# Nanobody mutations at the surface of a Thermoprotei isomerase

The starting design is a 119-residue nanobody that rests its three CDR loops mainly on strands and loops of its target, the 1-(5-phosphoribosyl)-5-[(5-phosphoribosylamino)methylideneamino] imidazole-4-carboxamide isomerase from Thermoprotei. All structures and outcomes here come from computation, not from experiment.

Target sequence: MIYIMPSIDISDGKAVKRIRGIRGSGIVVGNPIDIASKLYSDGYEYIHVVDLDAAEGRGDNENIIKEIVKIGFKWIQVGGGIRSIEKASRLLSYNVSAIVISTIFYTDTNLFRAILNSIGGEKILVAIDYNSNGNVYIAGWNRGVTTIASALDMIRNYNILGTLFTYISNEGTVKGIDRSICFYASKLDILKEYAGGVSSIEDLVYLKSCGFRFAVIGMALYQGILRGVKYV

Starting design: QVQLQESGGGLVQSGGSLRLSCAASRNNFSILEMGWYRQAPGNQRELVASITSGGVTHYVDSVKGRFTISRDIAENTVYLQMNSLNPEDTAVYYCKGEIIYRGRLEDYWGKGTQVTVSS

Predicted complex (target, then binder):
């Protein structure tokens, strides 16, 4: 099966959905705790939370994350601004299930290894935020750092939980998935998650065939597309 | 392979207490939810208590206030403290884990441990 994992992006205490990650674009969705509670009551069991303020160095939303953990999801993963052992450990102390690391994986391998050794690889997902040309981005998707192939070669050096592929060209839209990602995903034996442009059951069936276990979905759920779908 | 092993079952008098343990045989996996189930002779296996990765607990009405599920994250172990036991609690108790291991999300079951409550 592939399961839907709803996504909540938090900026200034509000749930937002940016178009292609552009600050100031897109929509304000509402109160993040209320949205998470509604998703839980609708039967979603897994949630992905991004702290955009932490990612941008403009504070954090850890109090909201702590409240979301209390709702009762089986799985809560958190990304955004995780740049120290202290931050990683603190999020896990709130009973966050796993953390999603992007920037320091690519820019500070010594720090990444220190976090890995401190908290264990079973708590860590590495983000591959990529565009249609196969280039991997960090820093709010403003800085290209490598290719998908090179990122996967780096990942193979570590015993981590999994990888979240985000197709940034269609993120915050319902324009469809990147079907070419299957070439790379089929070569991985760790947990695989996909985000970006998911809009239909056919997209989910395709991702399932590539070995993805979670489809991380924001905009389609907020627009009522895929309403009531939990897995395929 | 991830294996779950229950321990702590046995014979106890009515009104007594037992503590069940469920330990995983391997490291390097992620637990989404752990649960205790029981099966009395002639009955279907039923949920007793569960705990999520976030620490949220659930109990069936017949054990609320008497049983407590807890976990030790460092030891990769889940516990069921059973107090004020009565003969109706007699069953085989099973540990269940919903677990991610080597990229697979699957249910894992222990072999069970017998709990017998005498009158």
């Amino acid at each position: 099966m592939i399961y839907i994992m709803p996504s909540i992006d938090i900026s200034d205490g509000k749930a937002v959905k940016r178009i292609r990650g552009i600050r100031g674009s897109g929509i304000v969705v509402g109160n993040p705790i209320d949205i998470a509670s509604k998703l839980y009551s609708d039967g979603y069991e897994y949630i992905h939370v991004v702290d955009l303020d932490a990612a941008e160095g403009r504070g954090d939303n850890e109090n909201i994350i702590k409240e979301i953990v209390k709702i009762g999801f089986k799985w809560i993963q958190v990304g955004g601004g995780i740049r120290s052992i202290e931050k990683a450990s603190r999020l896990l102390s709130y009973n966050v299930s796993a953390i999603v690391i992007s920037t320091i994986f690519y820019t500070d391998t010594n720090l990444f290894r220190a976090i890995l050794n401190s908290i264990g690889g079973e708590k860590i997902l590495v983000a591959i935020d990529y565009n249609s040309n196969g280039n991997v981005y960090i820093a709010g998707w403003n800085r290209g750092v490598t290719t998908i192939a090179s990122a996967l070669d780096m990942i193979r050096n570590y015993n981590i939980l999994g990888t979240l592929f985000t197709y940034i060209s269609n993120e915050g839209t319902v324009k469809g998935i990147d079907r070419s990602i299957c070439f790379y995903a089929s070569k991985l034996d760790i947990l695989k998650e996909y985000a970006g442009g998911v809009s239909s059951i056919e997209d989910l069936v395709y991702l399932k065939s590539c070995g993805f276990r979670f489809a991380v979905i924001g905009m389609a759920l907020y627009q009522g597309i895929l309403r009531g779908v939990k897995y395929v | 392979q991830v294996q779950l092993q229950e321990s702590g079952g046995g014979l106890v008098q009515s009104g007594g207490s037992l503590r069940l343990s469920c330990a995983a045989s391997r490291n390097n996996f992620s637990i989404l939810e752990m649960g205790w189930y029981r099966q009395a002779p002639g009955n279907q296996r039923e949920l007793v208590a569960s705990i999520t990765s976030g620490g949220v607990t659930h109990y069936v009405d017949s054990v609320k206030g008497r049983f407590t599920i807890s976990r030790d994250i460092a030891e990769n172990t889940v516990y069921l403290q059973m107090n004020s036991l009565n003969p109706e609690d007699t069953a085989v108790y099973y540990c269940k884990g919903e677990i991610i291991y080597r990229g697979r999300l699957e249910d894992y079951w222990g072999k069970g441990t017998q709990v017998t409550v005498s009158s």

Numbering is sequential along each chain and follows no antibody scheme. CDR1 lies over target Tyr46, Lys74 and Trp75 and reaches Glu122. CDR2 meets target Lys70, Gly72, Lys74, Asn95 and Ser97, while CDR3 spans target Tyr3, Tyr46, Lys74, Trp75, Leu161 and Leu191. Each variant is made by mutating the running best, initially this nanobody.

## Around target Trp75 and Asn95

S30D+R102K replaces binder Ser30, which lies against target Trp75 and hydrogen-bonds to the Glu122 backbone, and binder Arg102, which grazes target Asp189. Predicted affinity falls sharply, and no reliable pose emerges. A carboxylate may be unwelcome beside an aromatic ring and an acidic residue, although neither mutation is tested alone.

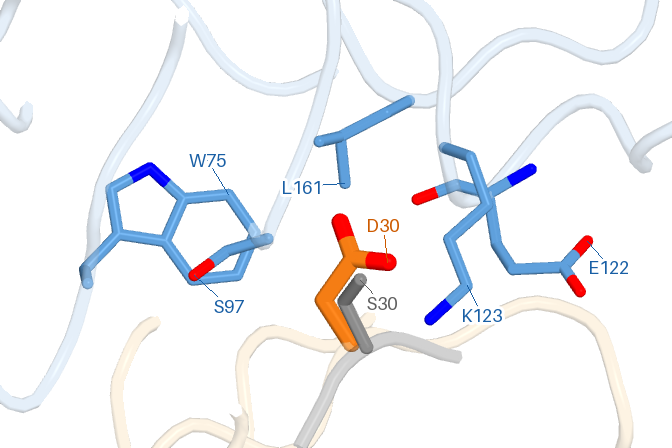
S30D is overlaid on the earlier pose, with the old side chain gray, the new one orange and target residues, including Trp75 and Glu122, blue. Here and below, any dashes link polar atoms that lie close in one sampled model; the text goes by what most predictions agree on, which may be fewer bonds.

G54Y adds an aromatic side chain at binder Gly54, whose backbone hydrogen-bonds to target Asn95. Predicted binding is far weaker. The nanobody cannot be placed with confidence, perhaps because the ring is too large for this site.

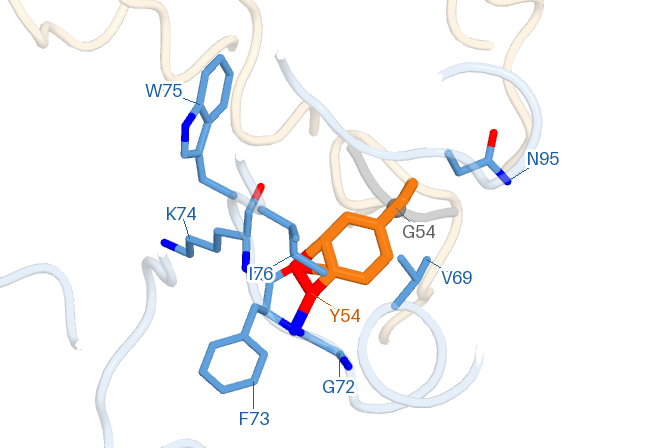
G54Y is shown with target Phe73, Trp75, Ile76 and Asn95.

G54T puts a small polar side chain on the same glycine facing target Asn95. Predicted affinity rises, and the variant becomes the running best. Binder Thr54 hydrogen-bonds to the backbone of target Phe73, suggesting that a compact hydroxyl-bearing residue can engage this loop without crowding it.

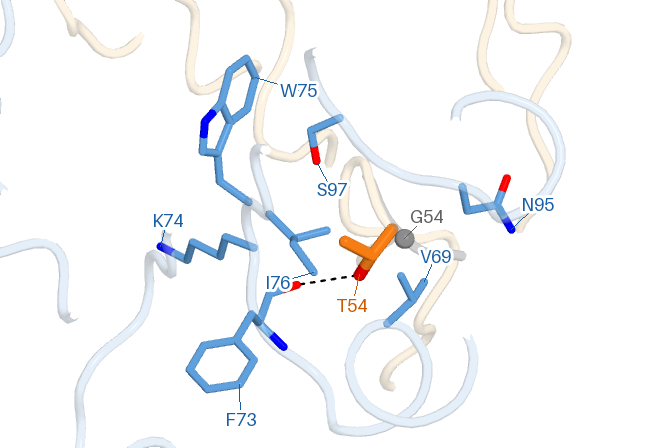
G54T is shown with target Phe73, Trp75, Ile76 and Asn95.

S30V+T52Y+S53F changes binder Ser30, against target Trp75; binder Thr52, against target Lys74; and binder Ser53, hydrogen-bonded to target Ser97 and the Lys74 backbone. The variant scores far below the running best, and its placement is uncertain. Added bulk and lost hydrogen bonds are plausible causes, but the individual effects cannot be separated.

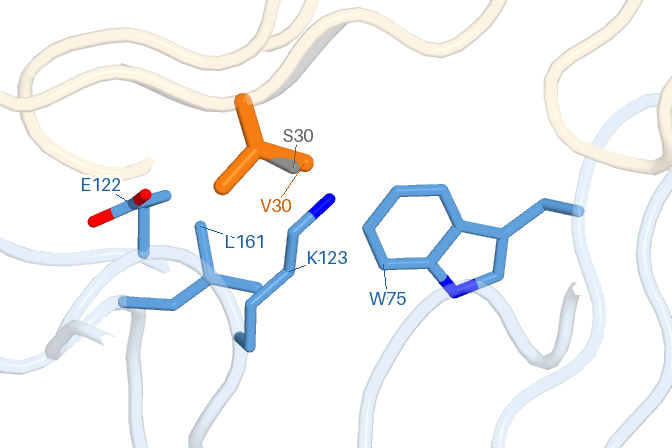
S30V is overlaid on the earlier pose near target Trp75, Glu122 and Leu161.

## The flanks and the aromatic patch

N28Q+G103Y alters binder Asn28, which hydrogen-bonds to target Asn159, and binder Gly103, which skims target Asp189, Ile190, Leu191 and Arg213. Predicted binding is reduced. Gln28 touches Asn159 without the hydrogen bond, while Tyr103 lies against Asp189 and Ile190 and hydrogen-bonds through its backbone to Arg213. Binder Arg102 also gains a salt bridge to Asp189. These added contacts do not explain the decline.

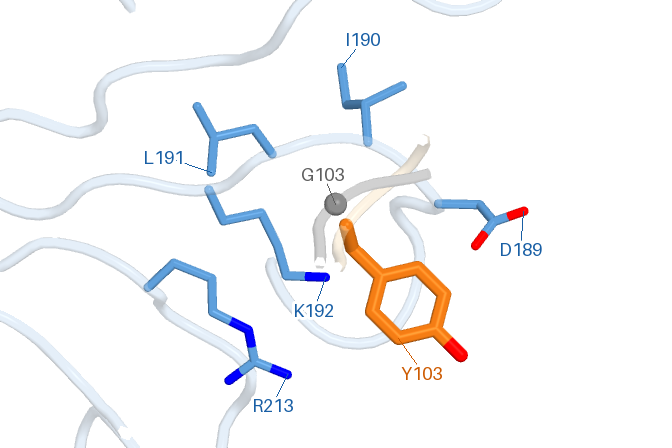
G103Y is shown with target Asp189, Ile190 and Arg213.

L32F enlarges binder Leu32, which rests on target Tyr46 and Trp75. Predicted affinity decreases steeply, leaving no dependable pose. The space beside these target rings probably suits an aliphatic side chain better than a larger, rigid ring.

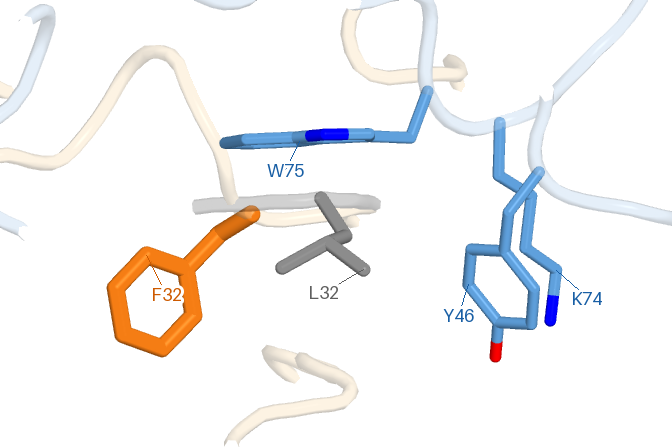
L32F is overlaid on the earlier pose beside target Tyr46, Lys74 and Trp75.

N28F+V56A replaces binder Asn28, the partner of target Asn159, and binder Val56, which touches target Gly72. Predicted binding is improved, and both mutations are carried forward. Phe28 spreads across target Gly121, Glu122, Asn159 and Ile160, Ala56 stays on Gly72, and binder Thr52 gains a hydrogen bond to the target Phe73 backbone. Either broader CDR1 contact or a better-seated CDR2 could be responsible.

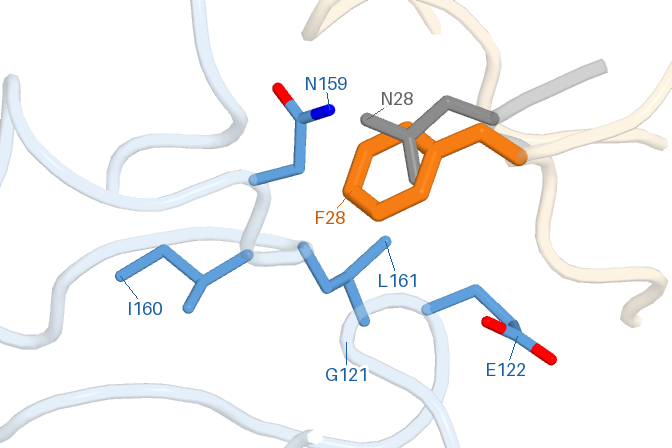
N28F is shown with target Gly121, Glu122, Asn159 and Ile160.

## The surface from target Ile76 to Asn159

T54Q+I100G changes binder Thr54, which hydrogen-bonds to target Phe73 and now also contacts Trp75 and Ile76, and binder Ile100, which sits among target Trp75, Leu161 and Leu191. Predicted binding is much weaker, with no well-defined pose. Glycine probably leaves a hydrophobic gap, and glutamine may be too long to replace threonine.

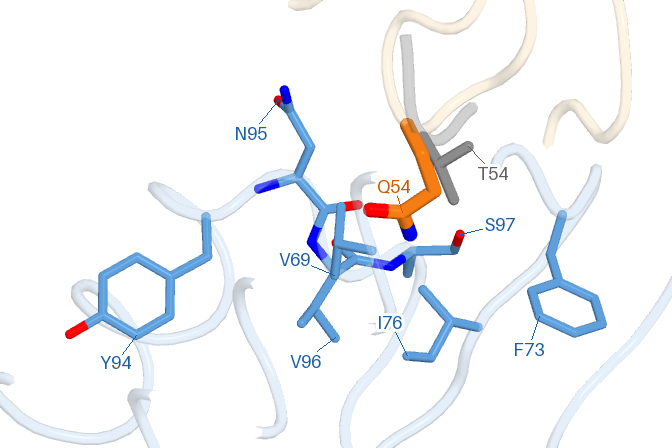
T54Q is overlaid on the earlier pose near target Phe73, Ile76 and Asn95.

F28L+S30Y+T54W alters binder Phe28, on the patch around target Asn159; binder Ser30, against target Trp75, Leu161 and the Glu122 backbone; and binder Thr54, beside target Phe73, Trp75 and Ile76. Predicted affinity falls a long way, and the complex cannot be modelled reliably. Crowding at position 54 would agree with G54Y, though the other mutations may contribute.

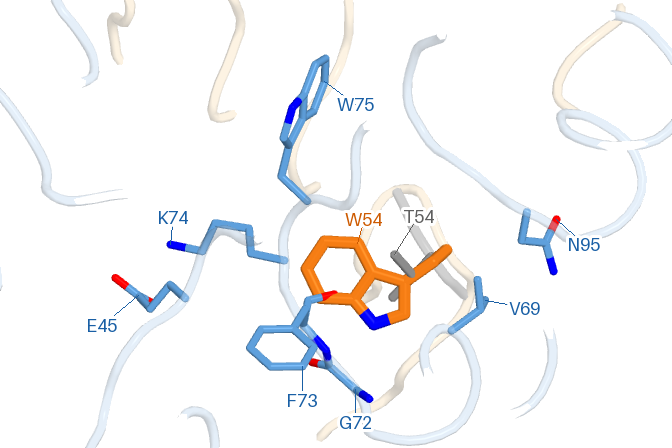
T54W is overlaid on the earlier pose near target Phe73, Trp75 and Asn95.

F28L+S53D pairs the same change to binder Phe28 with an acid at binder Ser53, the hydrogen-bond partner of target Ser97 and the Lys74 backbone. Predicted binding is greatly reduced. Leu28 no longer reaches target Ile160, and Asp53 keeps Ser97 but loses the Lys74 bond. Hydrogen bonds from binder Thr52 to target Phe73 and from framework Arg71 to target Asn95 also disappear. Aspartate, lacking serine's hydroxyl donor, may unseat CDR2.

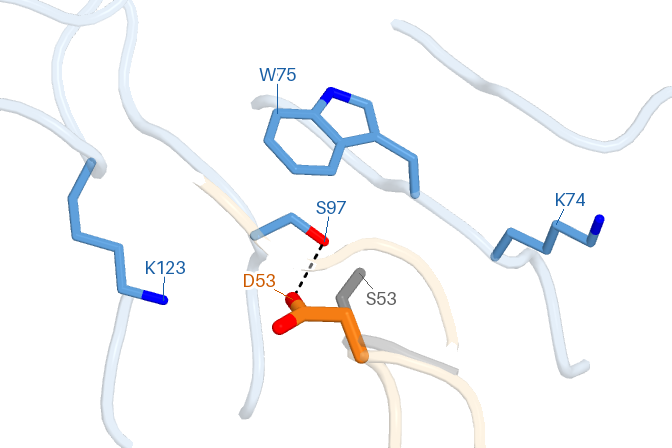
S53D is shown with target Lys74, Trp75, Ser97 and Lys123.

F28D+F29K puts charges at binder Phe28, which covers target Gly121, Glu122, Asn159 and Ile160, and binder Phe29, which brushes Glu122. Predicted binding is essentially unchanged, and the running best stands. Both new residues only graze Glu122, and binder Ser30 loses contact with target Leu161. The Phe28 ring therefore seems less important than its footprint suggests.

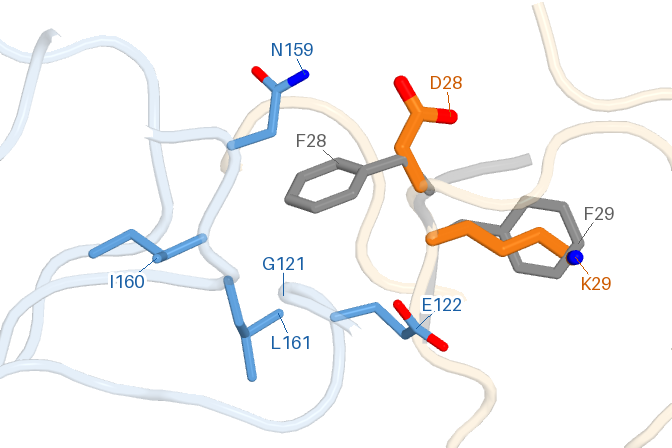
F28D+F29K is shown with target Gly121, Glu122, Asn159 and Ile160.

## Target Lys74 and the rim

T52L removes the hydroxyl of binder Thr52, which hydrogen-bonds to the target Phe73 backbone and leans on Lys74. The variant scores about level with the running best and is not kept. Leu52 retains only the Lys74 contact, while binder Glu98 loses its bond to target Tyr46 and binder Leu105 leaves target Tyr3. The hydroxyl appears dispensable.

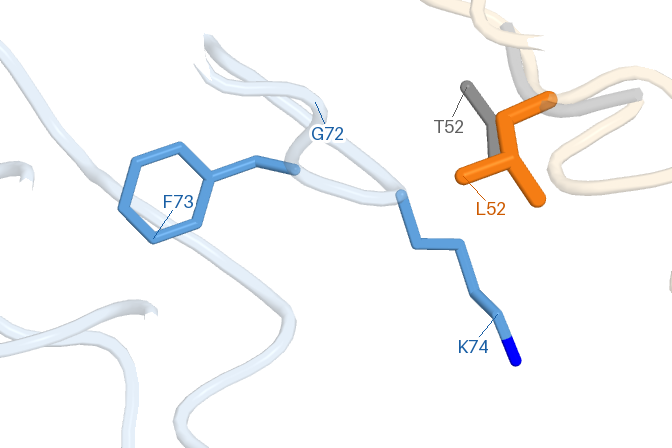
T52L is shown with target Gly72, Phe73 and Lys74.

L32R+E33R+G103S replaces binder Leu32, on target Tyr46, Lys74 and Trp75; binder Glu33, salt-bridged to Lys74; and binder Gly103, loosely near target Asp189 and Arg213. Predicted affinity decreases sharply, and no credible pose results. The arginines probably repel Lys74 and disrupt the aromatic patch, although no mutation is isolated.

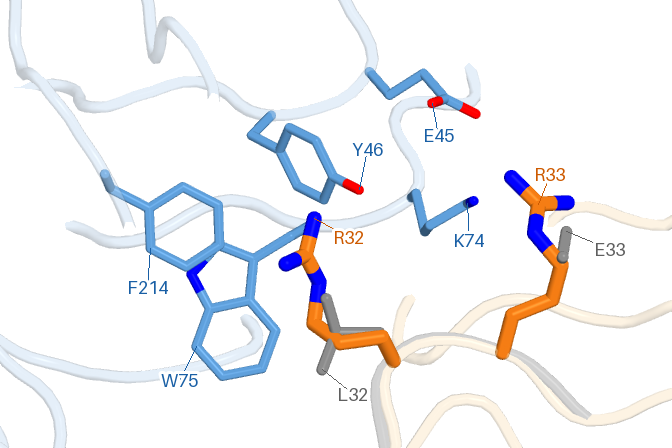
L32R+E33R is overlaid on the earlier pose beside target Tyr46, Lys74 and Trp75.

F29L+S53G+L105D changes binder Phe29, lightly touching target Glu122; binder Ser53, bonded to target Lys74 and Ser97; and binder Leu105, against target Tyr3. The variant scores far below the running best. Leu29 remains peripheral, Gly53 loses the hydrogen bonds, Asp105 contacts target Arg213 instead of Tyr3, and binder Ser30 and Ile100 leave target Leu161. Both polar and hydrophobic losses may matter.

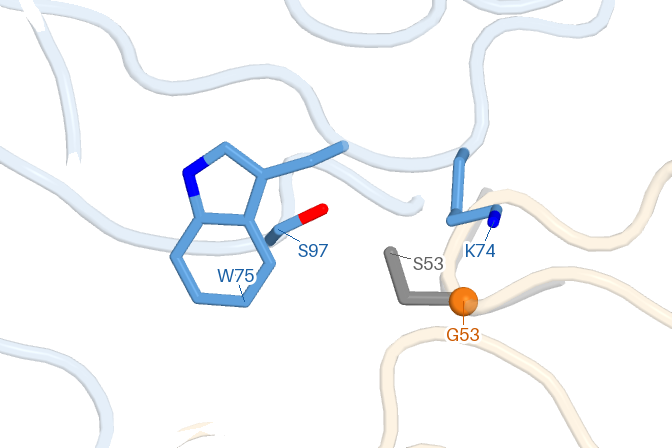
S53G is shown with target Lys74, Trp75 and Ser97.

L32I+T52V+R104E alters binder Leu32, on target Tyr46, Lys74 and Trp75; binder Thr52, against target Phe73 and Lys74; and binder Arg104, which has no consistent partner. Predicted affinity increases, making this the running best. Ile32 preserves leucine's contacts, Val52 keeps only Lys74, and Glu104 forms a salt bridge with target Arg213. Binder Ser53 adds a backbone-to-backbone hydrogen bond with Lys74. The new charge pair and a closer CDR2 fit are both plausible contributors.

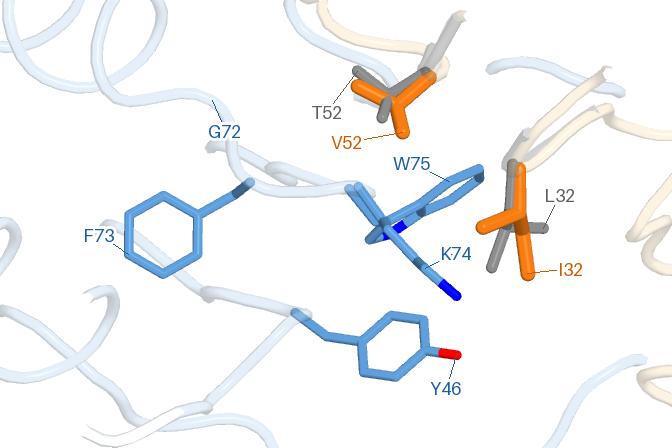
L32I+T52V is shown with target Tyr46, Phe73, Lys74 and Trp75.

F28M substitutes a flexible chain for binder Phe28, on target Gly121, Glu122, Asn159 and Ile160. Predicted binding is about the same, and phenylalanine is retained. Met28 covers the same residues, suggesting that aromaticity is unnecessary here.

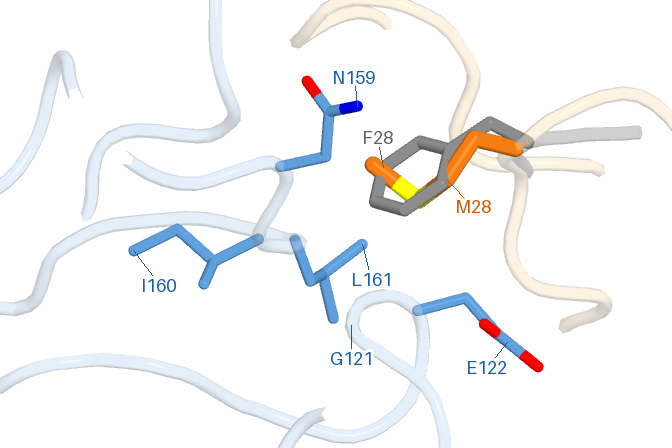
F28M is shown with target Gly121, Glu122, Asn159 and Ile160.

## The interface as a whole

The best design carries N28F+L32I+T52V+G54T+V56A+R104E. Its predicted binding is far stronger than that of the starting design, and its interface is modelled with confidence.

Final design: QVQLQESGGGLVQSGGSLRLSCAASRNFFSIIEMGWYRQAPGNQRELVASIVSTGATHYVDSVKGRFTISRDIAENTVYLQMNSLNPEDTAVYYCKGEIIYRGELEDYWGKGTQVTVSS

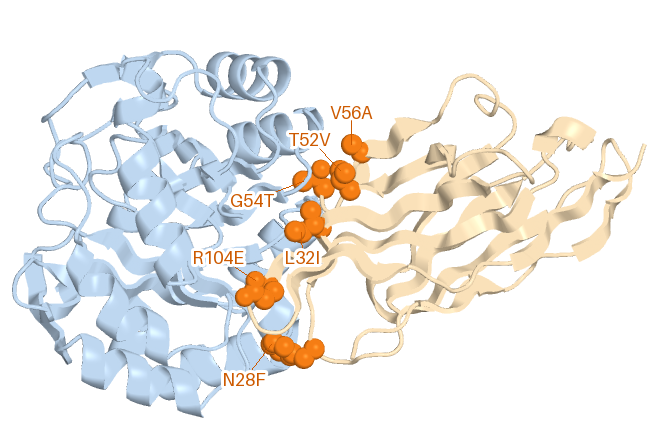
The final complex shows the target in pale blue, the binder in pale orange and side chains that differ from the start as orange spheres.

The predictions favor a binder centered on target Lys74 and Trp75. Binder Glu33 and Glu98 pair with the lysine, while leucine or isoleucine at binder position 32 and isoleucine at 100 cover the tryptophan and its neighbors. Small hydroxyl-bearing binder residues, Ser30, Ser53 and Thr54, engage the target backbone, with G54T the only gain isolated to one mutation. At the rim, binder Glu104 complements target Arg213, and binder Leu105 meets target Tyr3 and Phe214.

Binder position 28 appears permissive, position 52 accepts threonine, valine or leucine, and alanine suffices at 56. The predictions disfavor aromatic rings at 32 and 54. Judging only from combined mutations, they also disfavor replacing Ser30 or Ser53, removing the hydrophobic side chains at 100 or 105, and bringing positive charge next to target Lys74.